# Antibody recognition of a helical face of CowN

CowN, from Paramagnetospirillum magneticum, is a small protein that helps sustain nitrogen fixation. The site considered here is a largely helical surface with a hydrophobic middle, charged edges and an adjoining loop.

Target sequence: MTATTQADRYISFSGIDCDGNAKIVLERVVALVALPEYANCFWDRFLIRLAEADKVGARKADELCLACSNTYYIEELFEAAGDEMGLAALRRLEDECC

Starting antibody Fv: VH: EVQLVQSGAEVKKPGSSVKVSCKASGGSLYYYYVSWVRQAPGQGLEWMGAIIRFFDTTNYAQKFQGRVTITADESTSTAYMELSSLRSEDTAVYYCARQLAFGRPADYWGQGTLVTVSS VL: NFMLTQPHSVSESPGKTVTISCTRSSGSDIGGFLQWYQQRPGSAPTTVIYEYNKRASGVPDRFSGSIDSSSNSASLTISGLKTEDEADYYCQSSDFEVPTLVFGGGTKLTVL

Folding the sequences together gives this model.
């Protein structure tokens, strides 16, 4: 019972979904910077880079790369917005995927 | 260069439906809001609704709620607007337009699709 | 839910200056995410001003935009009017609480 439980936990944990983790973070970023109080030239360029890199087959890899490369700015955004769920998602992305 | 190319003009009878397509060439729609805006002859611009596939989110103007359906197909970079229960008042040019974010300007507009509703 | 009110028409002579107003109905203040579109007959609209005072690419310096918080309005100002400026002009804002784009009723500019 205990050995099976420990092995099951490692197997579940090893099923990390980095594409899903990145998407959750990016969804919150895009939603926030659509609002007037967080819109600026940096985030507009961020959205353009996300869209310009878009190829159907490469979409998930581009999302992960862009999220992991900008964690400092995403953290500042989530802190300014008081987005605790965003900060938790960002921490998970950093710890597991970046 | 991004271009939005819409389907051709249509003549419809009252009570029927119309489905207008909007295909992006030279770019993607996935991360953008695609809005539908109509203009009756001699009238102003009227927003109908928008879709963004990144969130799987669709928003409709209250006036059209229940009659309009907006969808998109990312594999073909094509958005669609379907308006049902057509009336003569629905005679208009229908535009698609792409926005980087909901508060930003539409940076590209389709050429417009004339839909004429007549008996 | 709010409305954007524009004058139906304005006219002015070549070389002069015209101002087109866009007033938000009571409620929330008119925000800085306000656009102005130009539409010539038979054509789709094009952006001339975004974020209330920024010119879109290729738009001449004689087009400018402003906001007046005291009257809850935005203005499009066109100086040095040319005959090619004759068009319909629409302001547009967004409702972020009930996600909606709101267009003004449009203003026909005639250059006499």
């Amino acid at each position: 019972m205990t050995a099976t439980t420990q092995a099951d936990r490692y197997i579940s944990f090893s099923g990390i979904d980095c594409d899903g983790n990145a998407k959750i973070v990016l969804e919150r970023v895009v939603a926030l910077v659509a609002l007037p109080e967080y819109a600026n030239c940096f985030w507009d360029r961020f959205l353009i880079r996300l869209a310009e890199a878009d190829k159907v087959g490469a979409r998930k890899a581009d999302e992960l790369c862009l999220a992991c490369s900008n964690t400092y700015y995403i953290e500042e955004l989530f802190e300014a917005a008081g987005d605790e769920m965003g900060l938790a998602a960002l921490r998970r992305l950093e710890d597991e995927c970046c | 260069e991004v271009q939005l190319v819409q389907s051709g003009a249509e003549v419809k009878k009252p009570g029927s439906s119309v489905k207008v397509s909007c295909k992006a060439s030279g770019g993607s729609l996935y991360y953008y809001y695609v809005s539908w805006v109509r203009q009756a002859p001699g009238q102003g611009l009227e927003w109908m609704g928008a879709i963004i596939r990144f969130f799987d989110t669709t928003n409709y103007a209250q006036k059209f709620q229940g009659r309009v359906t907006i969808t998109a197909d990312e594999s073909t970079s094509t958005a669609y607007m379907e308006l049902s229960s057509l009336r003569s008042e629905d005679t208009a040019v229908y535009y698609c337009a792409r926005q980087l974010a909901f508060g930003r300007p539409a940076d590209y507009w389709g050429q417009g699709t004339l839909v004429t509703v007549s008996s | 839910n709010f409305m954007l009110t524009q004058p139906h028409s304005v006219s002015e002579s070549p070389g002069k200056t015209v101002t087109i107003s866009c007033t938000r109905s009571s409620g929330s203040d008119i925000g800085g995410f306000l656009q102005w579109y130009q539409q010539r007959p038979g054509s789709a609209p094009t952006t001339v001003i975004y974020e209330y005072n920024k010119r879109a690419s290729g738009v001449p310096d004689r087009f400018s935009g402003s906001i007046d918080s005291s009257s809850n309005s935005a203005s499009l100002t066109i100086s040095g009017l040319k005959t090619e400026d004759e068009a319909d002009y629409y302001c547009q804002s967004s409702d972020f609480e009930v996600p909606t784009l709101v267009f003004g009723g449009g203003t026909k500019l005639t250059v006499l």

All structures and binding outcomes described here are predicted by a model, not measured. Numbering is sequential along each chain, and antibody residues are marked VH or VL.

At the start, VH Phe54 and Phe55 cover target Val30, VH Tyr31 lies over target Leu50 and Ala51, and VH Leu100 meets target Leu47 and Ile48. VL touches the loop around target Pro36. Each candidate is compared with its parent, the best design so far.

## The VH contact surface

The first candidate changes VH Tyr31 to Trp, Phe54 to Met, Phe55 to Arg and Arg104 to Phe. Computed binding goes down sharply, and no reliable pose emerges. Phenylalanine cannot reproduce the salt bridge from VH Arg104 to target Asp44, one of several possible causes.

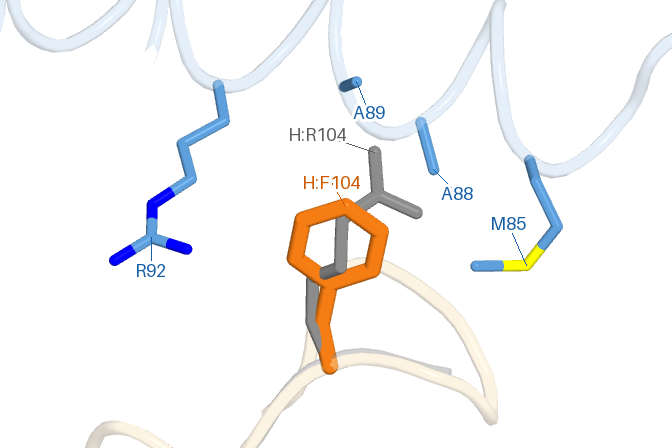
VH Arg104 to Phe near target Met85 and Arg92, with the parent overlaid on the new pose (old side chain gray, new orange, target blue). Dashes in these pictures mark polar contacts in a single prediction; some don't hold up in repeat predictions, and the text doesn't count them.

With VH Phe54 to Lys, Ala101 to Met and Arg104 to His, plus VL Glu51 to Asn, computed binding also falls steeply. The placement is uncertain, but lysine plausibly suits target Leu26 and Val30 less well than the ring it replaces.

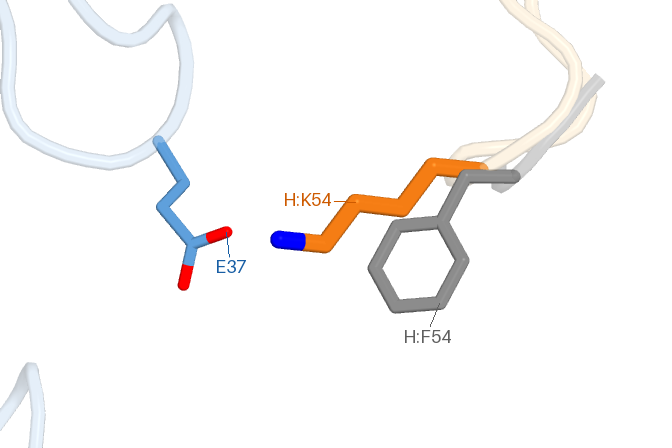
VH Phe54 to Lys near target Glu37, with the parent overlaid on the new pose.

Changing VH Tyr31 to His, Phe54 to Trp, Leu100 to Phe and Arg104 to Lys sends computed binding far down, leaving no trustworthy pose. These mutations broadly preserve chemical class, which suggests that shape and reach matter too.

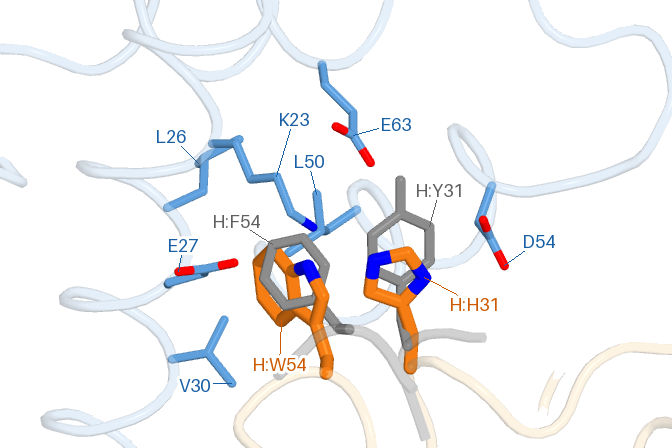
VH Phe54 to Trp and Tyr31 to His, with target Lys23, Val30, Leu50 and Glu63.

## CDR-H1, CDR-H2 and the target helices

VH Ile52 to Trp, alone, takes computed binding far up and gives the new parent. Isoleucine has no steady contact, whereas the indole reaches target Val30 and, in this setting, probably covers more hydrophobic surface. Hydrogen bonds also form from VH Tyr30 to target Lys23 and from VH Arg104 to the backbone of target Ala34, although VH Ala101 leaves that alanine.

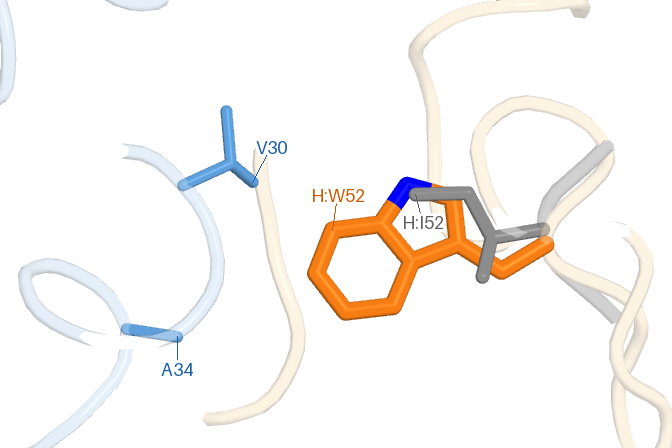
VH Ile52 to Trp, with target Val30 and Ala34.

VH Tyr32 to Met brings computed binding down heavily. The tyrosine rests against target Ala51, while methionine finds no lasting partner. VH Ser28 also loses its hydrogen bond to target Asp54, and VH Tyr31 its contact there, so the ring may help position the whole loop.

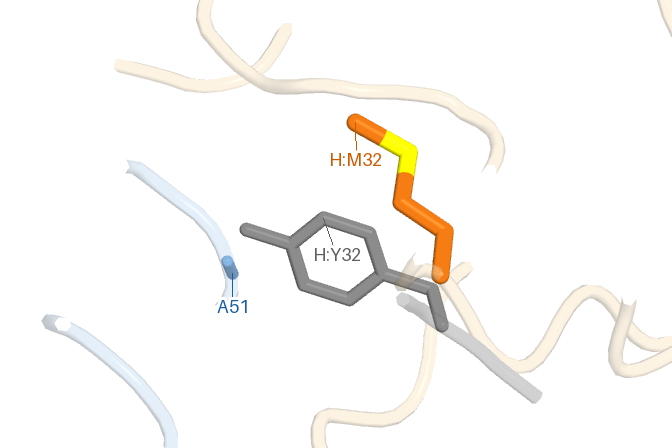
VH Tyr32 to Met, with target Ala51.

The next candidate combines VH Ser28 to Tyr, Tyr30 to Asn, Tyr31 to Lys and Phe54 to Tyr, and computed binding probably goes down. VH Lys31 forms a salt bridge with target Glu63, but VH Tyr54 gives up target Leu26, Glu27 and Val30. The new charge pair may not repay the lost packing.

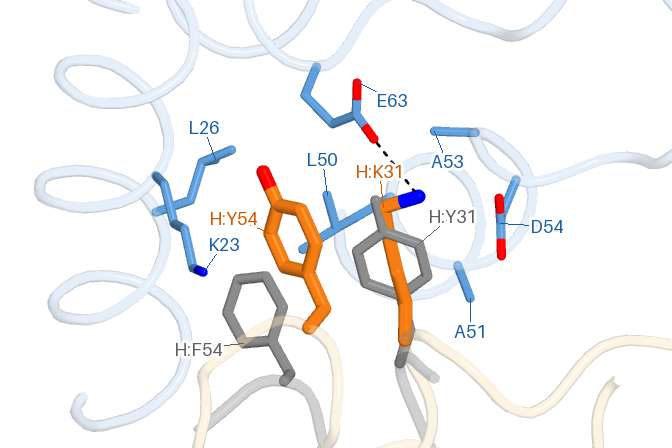
VH Tyr31 to Lys and Phe54 to Tyr, with target Lys23, Leu26, Leu50 and Glu63.

After VH Tyr32 to Lys, Trp52 to Leu and Phe54 to Trp, computed binding drops a long way. The parent's rings touch target Ala51 and the Val30 patch, but without a dependable pose their contributions cannot be traced.

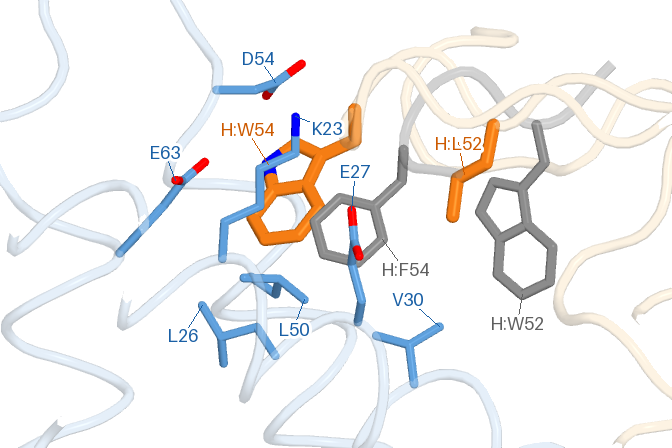
VH Phe54 to Trp and Trp52 to Leu, with target Leu26, Glu27 and Val30.

VH Tyr31 to Arg, Phe55 to Lys and Leu100 to Arg, together with VL Phe96 to Asn, drive computed binding far down. The complex is unresolved. Charged and polar groups are likely poor replacements against target Val30, Leu35, Leu47 and Leu50.

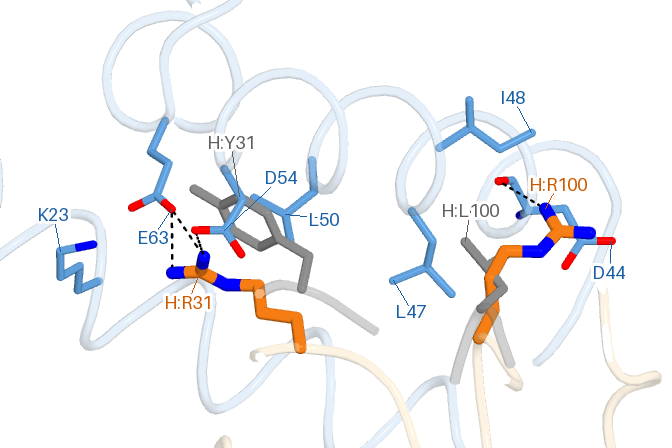
VH Tyr31 to Arg and Leu100 to Arg, with target Asp44, Leu47, Leu50 and Glu63.

With VH Trp52 to Tyr, Phe55 to Leu and Thr57 to Lys, plus VL Asp29 to Ile, computed binding stays about level. VH Tyr52 still meets target Val30, suggesting that another aromatic can serve, while VH Leu55 retains only target Glu27. The other mutated residues make no steady contact, and framework VH Glu74 gains a salt bridge to target Arg59. The parent is kept.

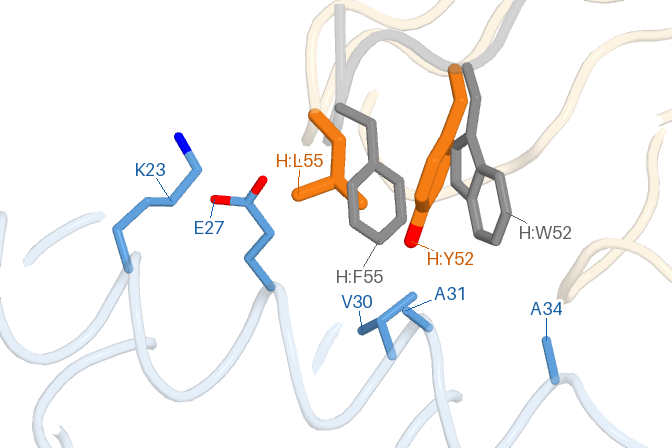
VH Phe55 to Leu and Trp52 to Tyr, with target Glu27, Val30 and Ala31.

VH Ser28 to Lys, Phe55 to Tyr and Leu100 to Asn lower computed binding greatly. No pose is credible, though removing the leucine that covers target Leu47 and Ile48 is a plausible contributor.

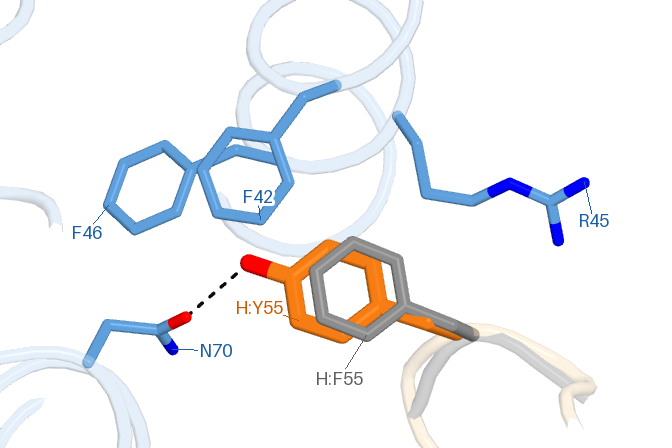
VH Phe55 to Tyr near target Phe42, Arg45 and Phe46, with the parent overlaid on the new pose.

When VH Trp52 to Asn, Phe55 to Leu and Phe102 to Pro join VL Leu34 to Phe, computed binding goes down. VH Asn52 no longer holds target Val30, and hydrogen bonds to target Lys23 and Ala34 disappear. VH Pro102, like the phenylalanine, only grazes the target, and VL Phe34 makes no steady contact, so the lost indole is a reasonable suspect.

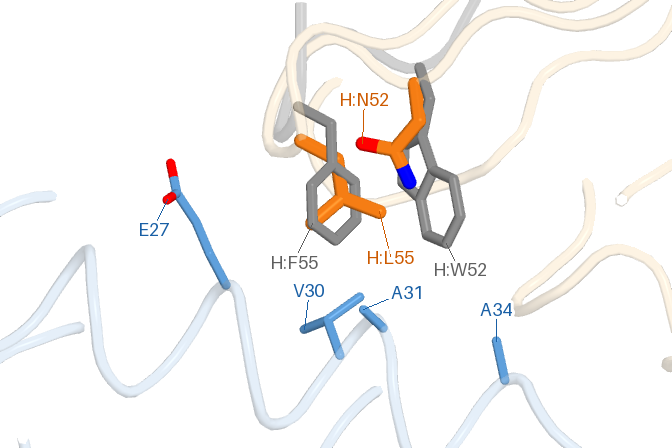
VH Phe55 to Leu and Trp52 to Asn, with target Glu27, Val30 and Ala34.

Combining VH Phe55 to Leu with VL Ser94 to Ile and Pro99 to Lys moves computed binding up, and all three mutations carry forward. Leucine keeps the ring's contacts with target Glu27, Val30 and Ala31, while VH Trp52 and Ala101 now reach target Ala34. VH Phe54 loses its backbone hydrogen bond to target Lys23. Neither VL position steadily touches the target, and the contacts do not single out a cause.

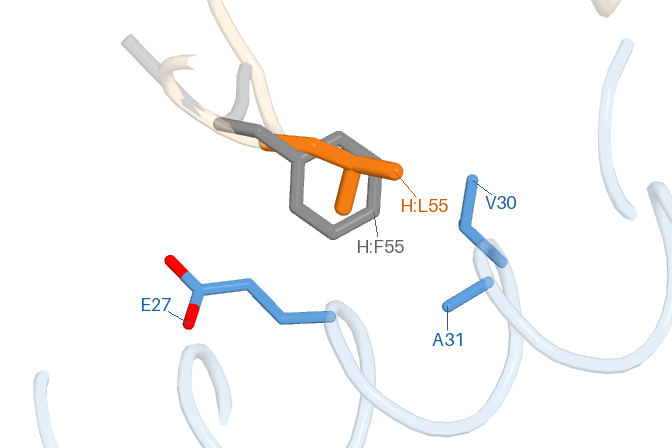
VH Phe55 to Leu, with target Glu27, Val30 and Ala31.

## CDR-H3, CDR-L1 and the region around target Pro36

VH Ser28 to Gly, Trp52 to Leu and Ala101 to Leu, with VL Phe33 to Tyr, pull computed binding far down. VH Leu52 only brushes target Val30, while VH Leu101 spreads across target Val33, Ala34 and Leu47. Its bulk may disturb VH Arg104, which loses its hydrogen bond to the target Val33 backbone, but no mutation is isolated.

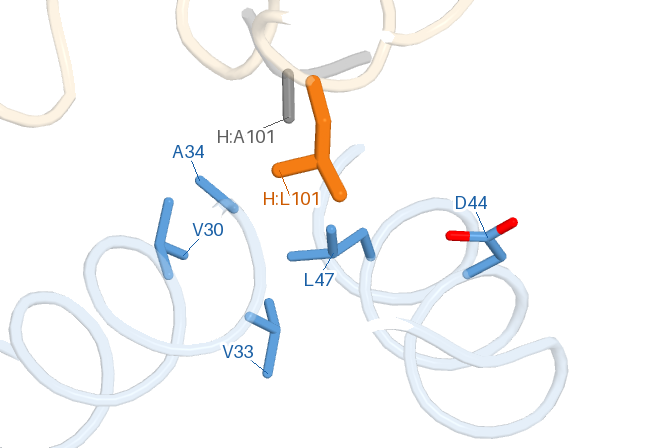
VH Ala101 to Leu, with target Val33, Ala34 and Leu47.

VL Gly32 to Arg leaves computed binding essentially unchanged, and the parent stands. Unlike glycine, arginine hydrogen-bonds to the backbone of target Pro36 and Ala39. That gain may be offset as VL Phe33 releases target Ala39 and VH Ala101 releases target Ala34.

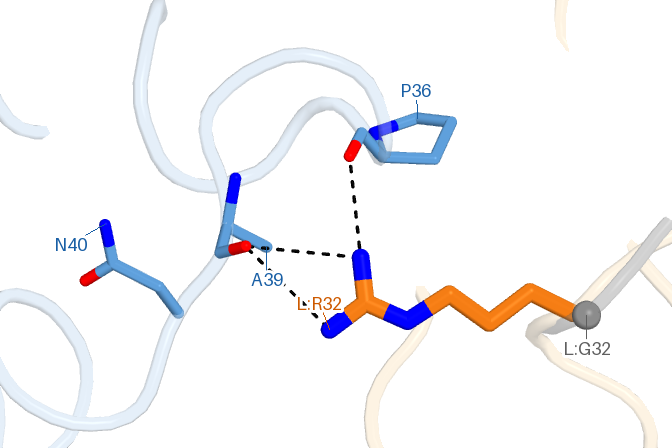
VL Gly32 to Arg, with target Pro36, Ala39 and Asn40.

With VH Ser28 to Gly, Trp52 to Ile and Phe102 to Pro, computed binding holds about steady, and the parent is retained. VH Gly28 loses the hydrogen bond to target Asp54, VH Ile52 scarcely reaches target Val30, and VH Pro102 stays against target Ala34. Tryptophan thus seems dispensable in this combination, for reasons the contacts leave unclear.

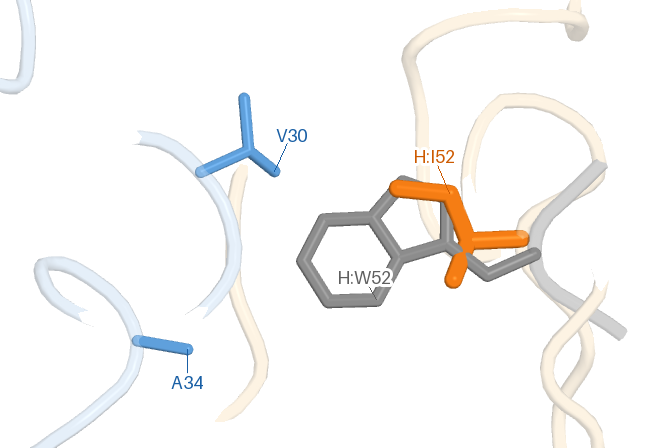
VH Trp52 to Ile, with target Val30 and Ala34.

The single mutation VH Leu100 to Phe sends computed binding steeply down, and the pose becomes unreliable. Hydrophobicity is preserved, so the rigid ring probably fits poorly where leucine nestles against target Leu47 and Ile48.

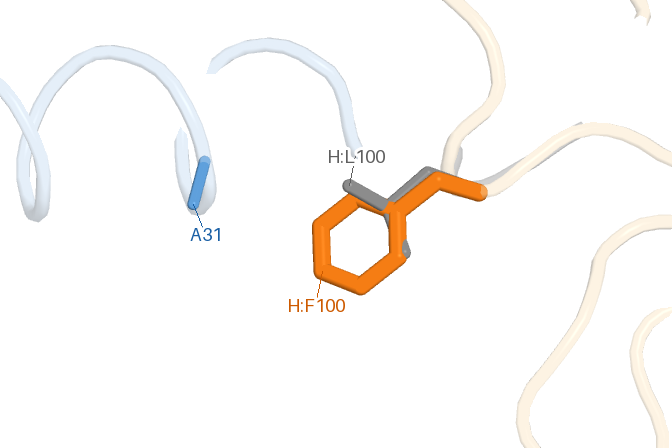
VH Leu100 to Phe near target Ala31, with the parent overlaid on the new pose.

VH Phe102 to Pro, with VL Ser28 to Glu and Phe33 to Tyr, hardly moves computed binding, and the parent remains. VL Tyr33 keeps target Pro36 and Ala39, VL Glu28 has no steady partner, and VH Pro102 eases away from target Ala34.

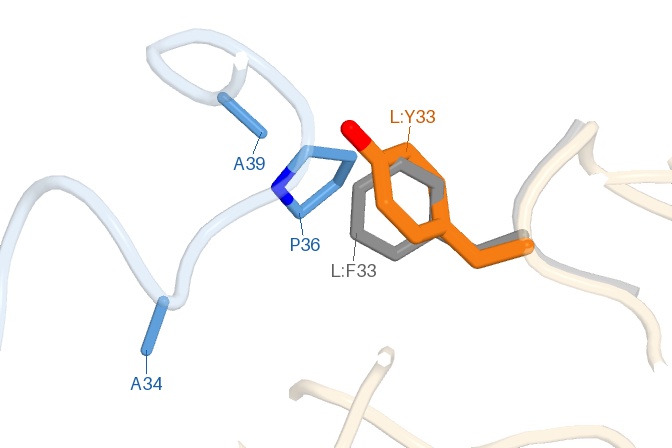
VL Phe33 to Tyr, with target Ala34, Pro36 and Ala39.

VH Ser28 to Gly and Phe102 to Pro, with VL Ile30 to Leu and Gly32 to Arg, nudge computed binding slightly up, and all are kept. VL Arg32 now lies against target Pro36 and Ala39 as well as bonding to their backbone, and VL Phe96 regains target Leu35. VH Gly28 and Pro102 make only glancing contact, and VL Leu30 none that lasts. Since the arginine alone is neutral, the small gain appears to need one or more of the accompanying mutations.

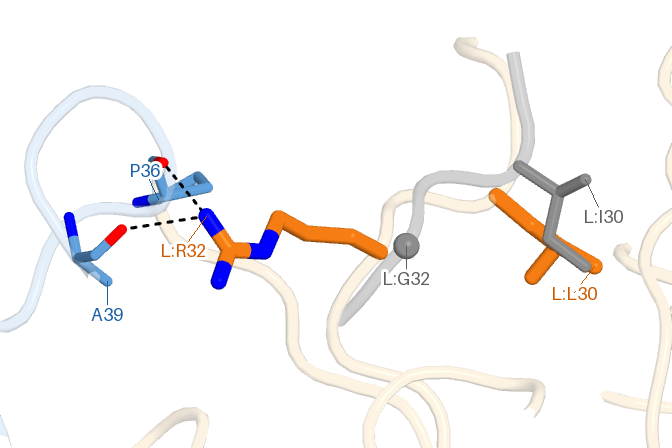
VL Gly32 to Arg and Ile30 to Leu, with target Pro36 and Ala39.

## The whole interface

This last candidate ranks best, with computed binding far above that of the starting Fv.

Final sequence: VH: EVQLVQSGAEVKKPGSSVKVSCKASGGGLYYYYVSWVRQAPGQGLEWMGAIWRFLDTTNYAQKFQGRVTITADESTSTAYMELSSLRSEDTAVYYCARQLAPGRPADYWGQGTLVTVSS VL: NFMLTQPHSVSESPGKTVTISCTRSSGSDLGRFLQWYQQRPGSAPTTVIYEYNKRASGVPDRFSGSIDSSSNSASLTISGLKTEDEADYYCQSIDFEVKTLVFGGGTKLTVL

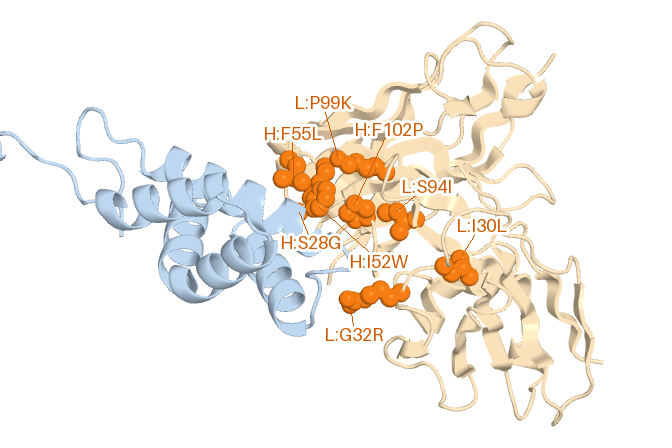
The final complex, with CowN pale blue, the Fv pale orange and side chains that differ from the start as orange spheres.

The predictions favor well-fitted hydrophobic cover for the helices. Around target Val30, that means phenylalanine at VH 54, leucine or phenylalanine at VH 55, and preferably an aromatic at VH 52, although the value of tryptophan depends on context. Target Leu47 and Ile48 are best served by leucine at VH 100, and the Leu50 and Ala51 patch by tyrosines at VH 31 and 32.

At the edges, the favored model pairs VH Arg104 with target Asp44, VH Tyr31 with target Glu63 and VH Glu74 with target Arg59. Aromatics at VL 33 and 96 cover the target's Pro36 loop, where VL Arg32 can add backbone hydrogen bonds.

The clearest things to avoid are phenylalanine at VH 100 and methionine at VH 32, each of which alone greatly lowers predicted binding. Charges on the hydrophobic contacts, larger residues at VH 101 and replacements for VH Arg104 are also disfavored, though that evidence comes only from combined mutations.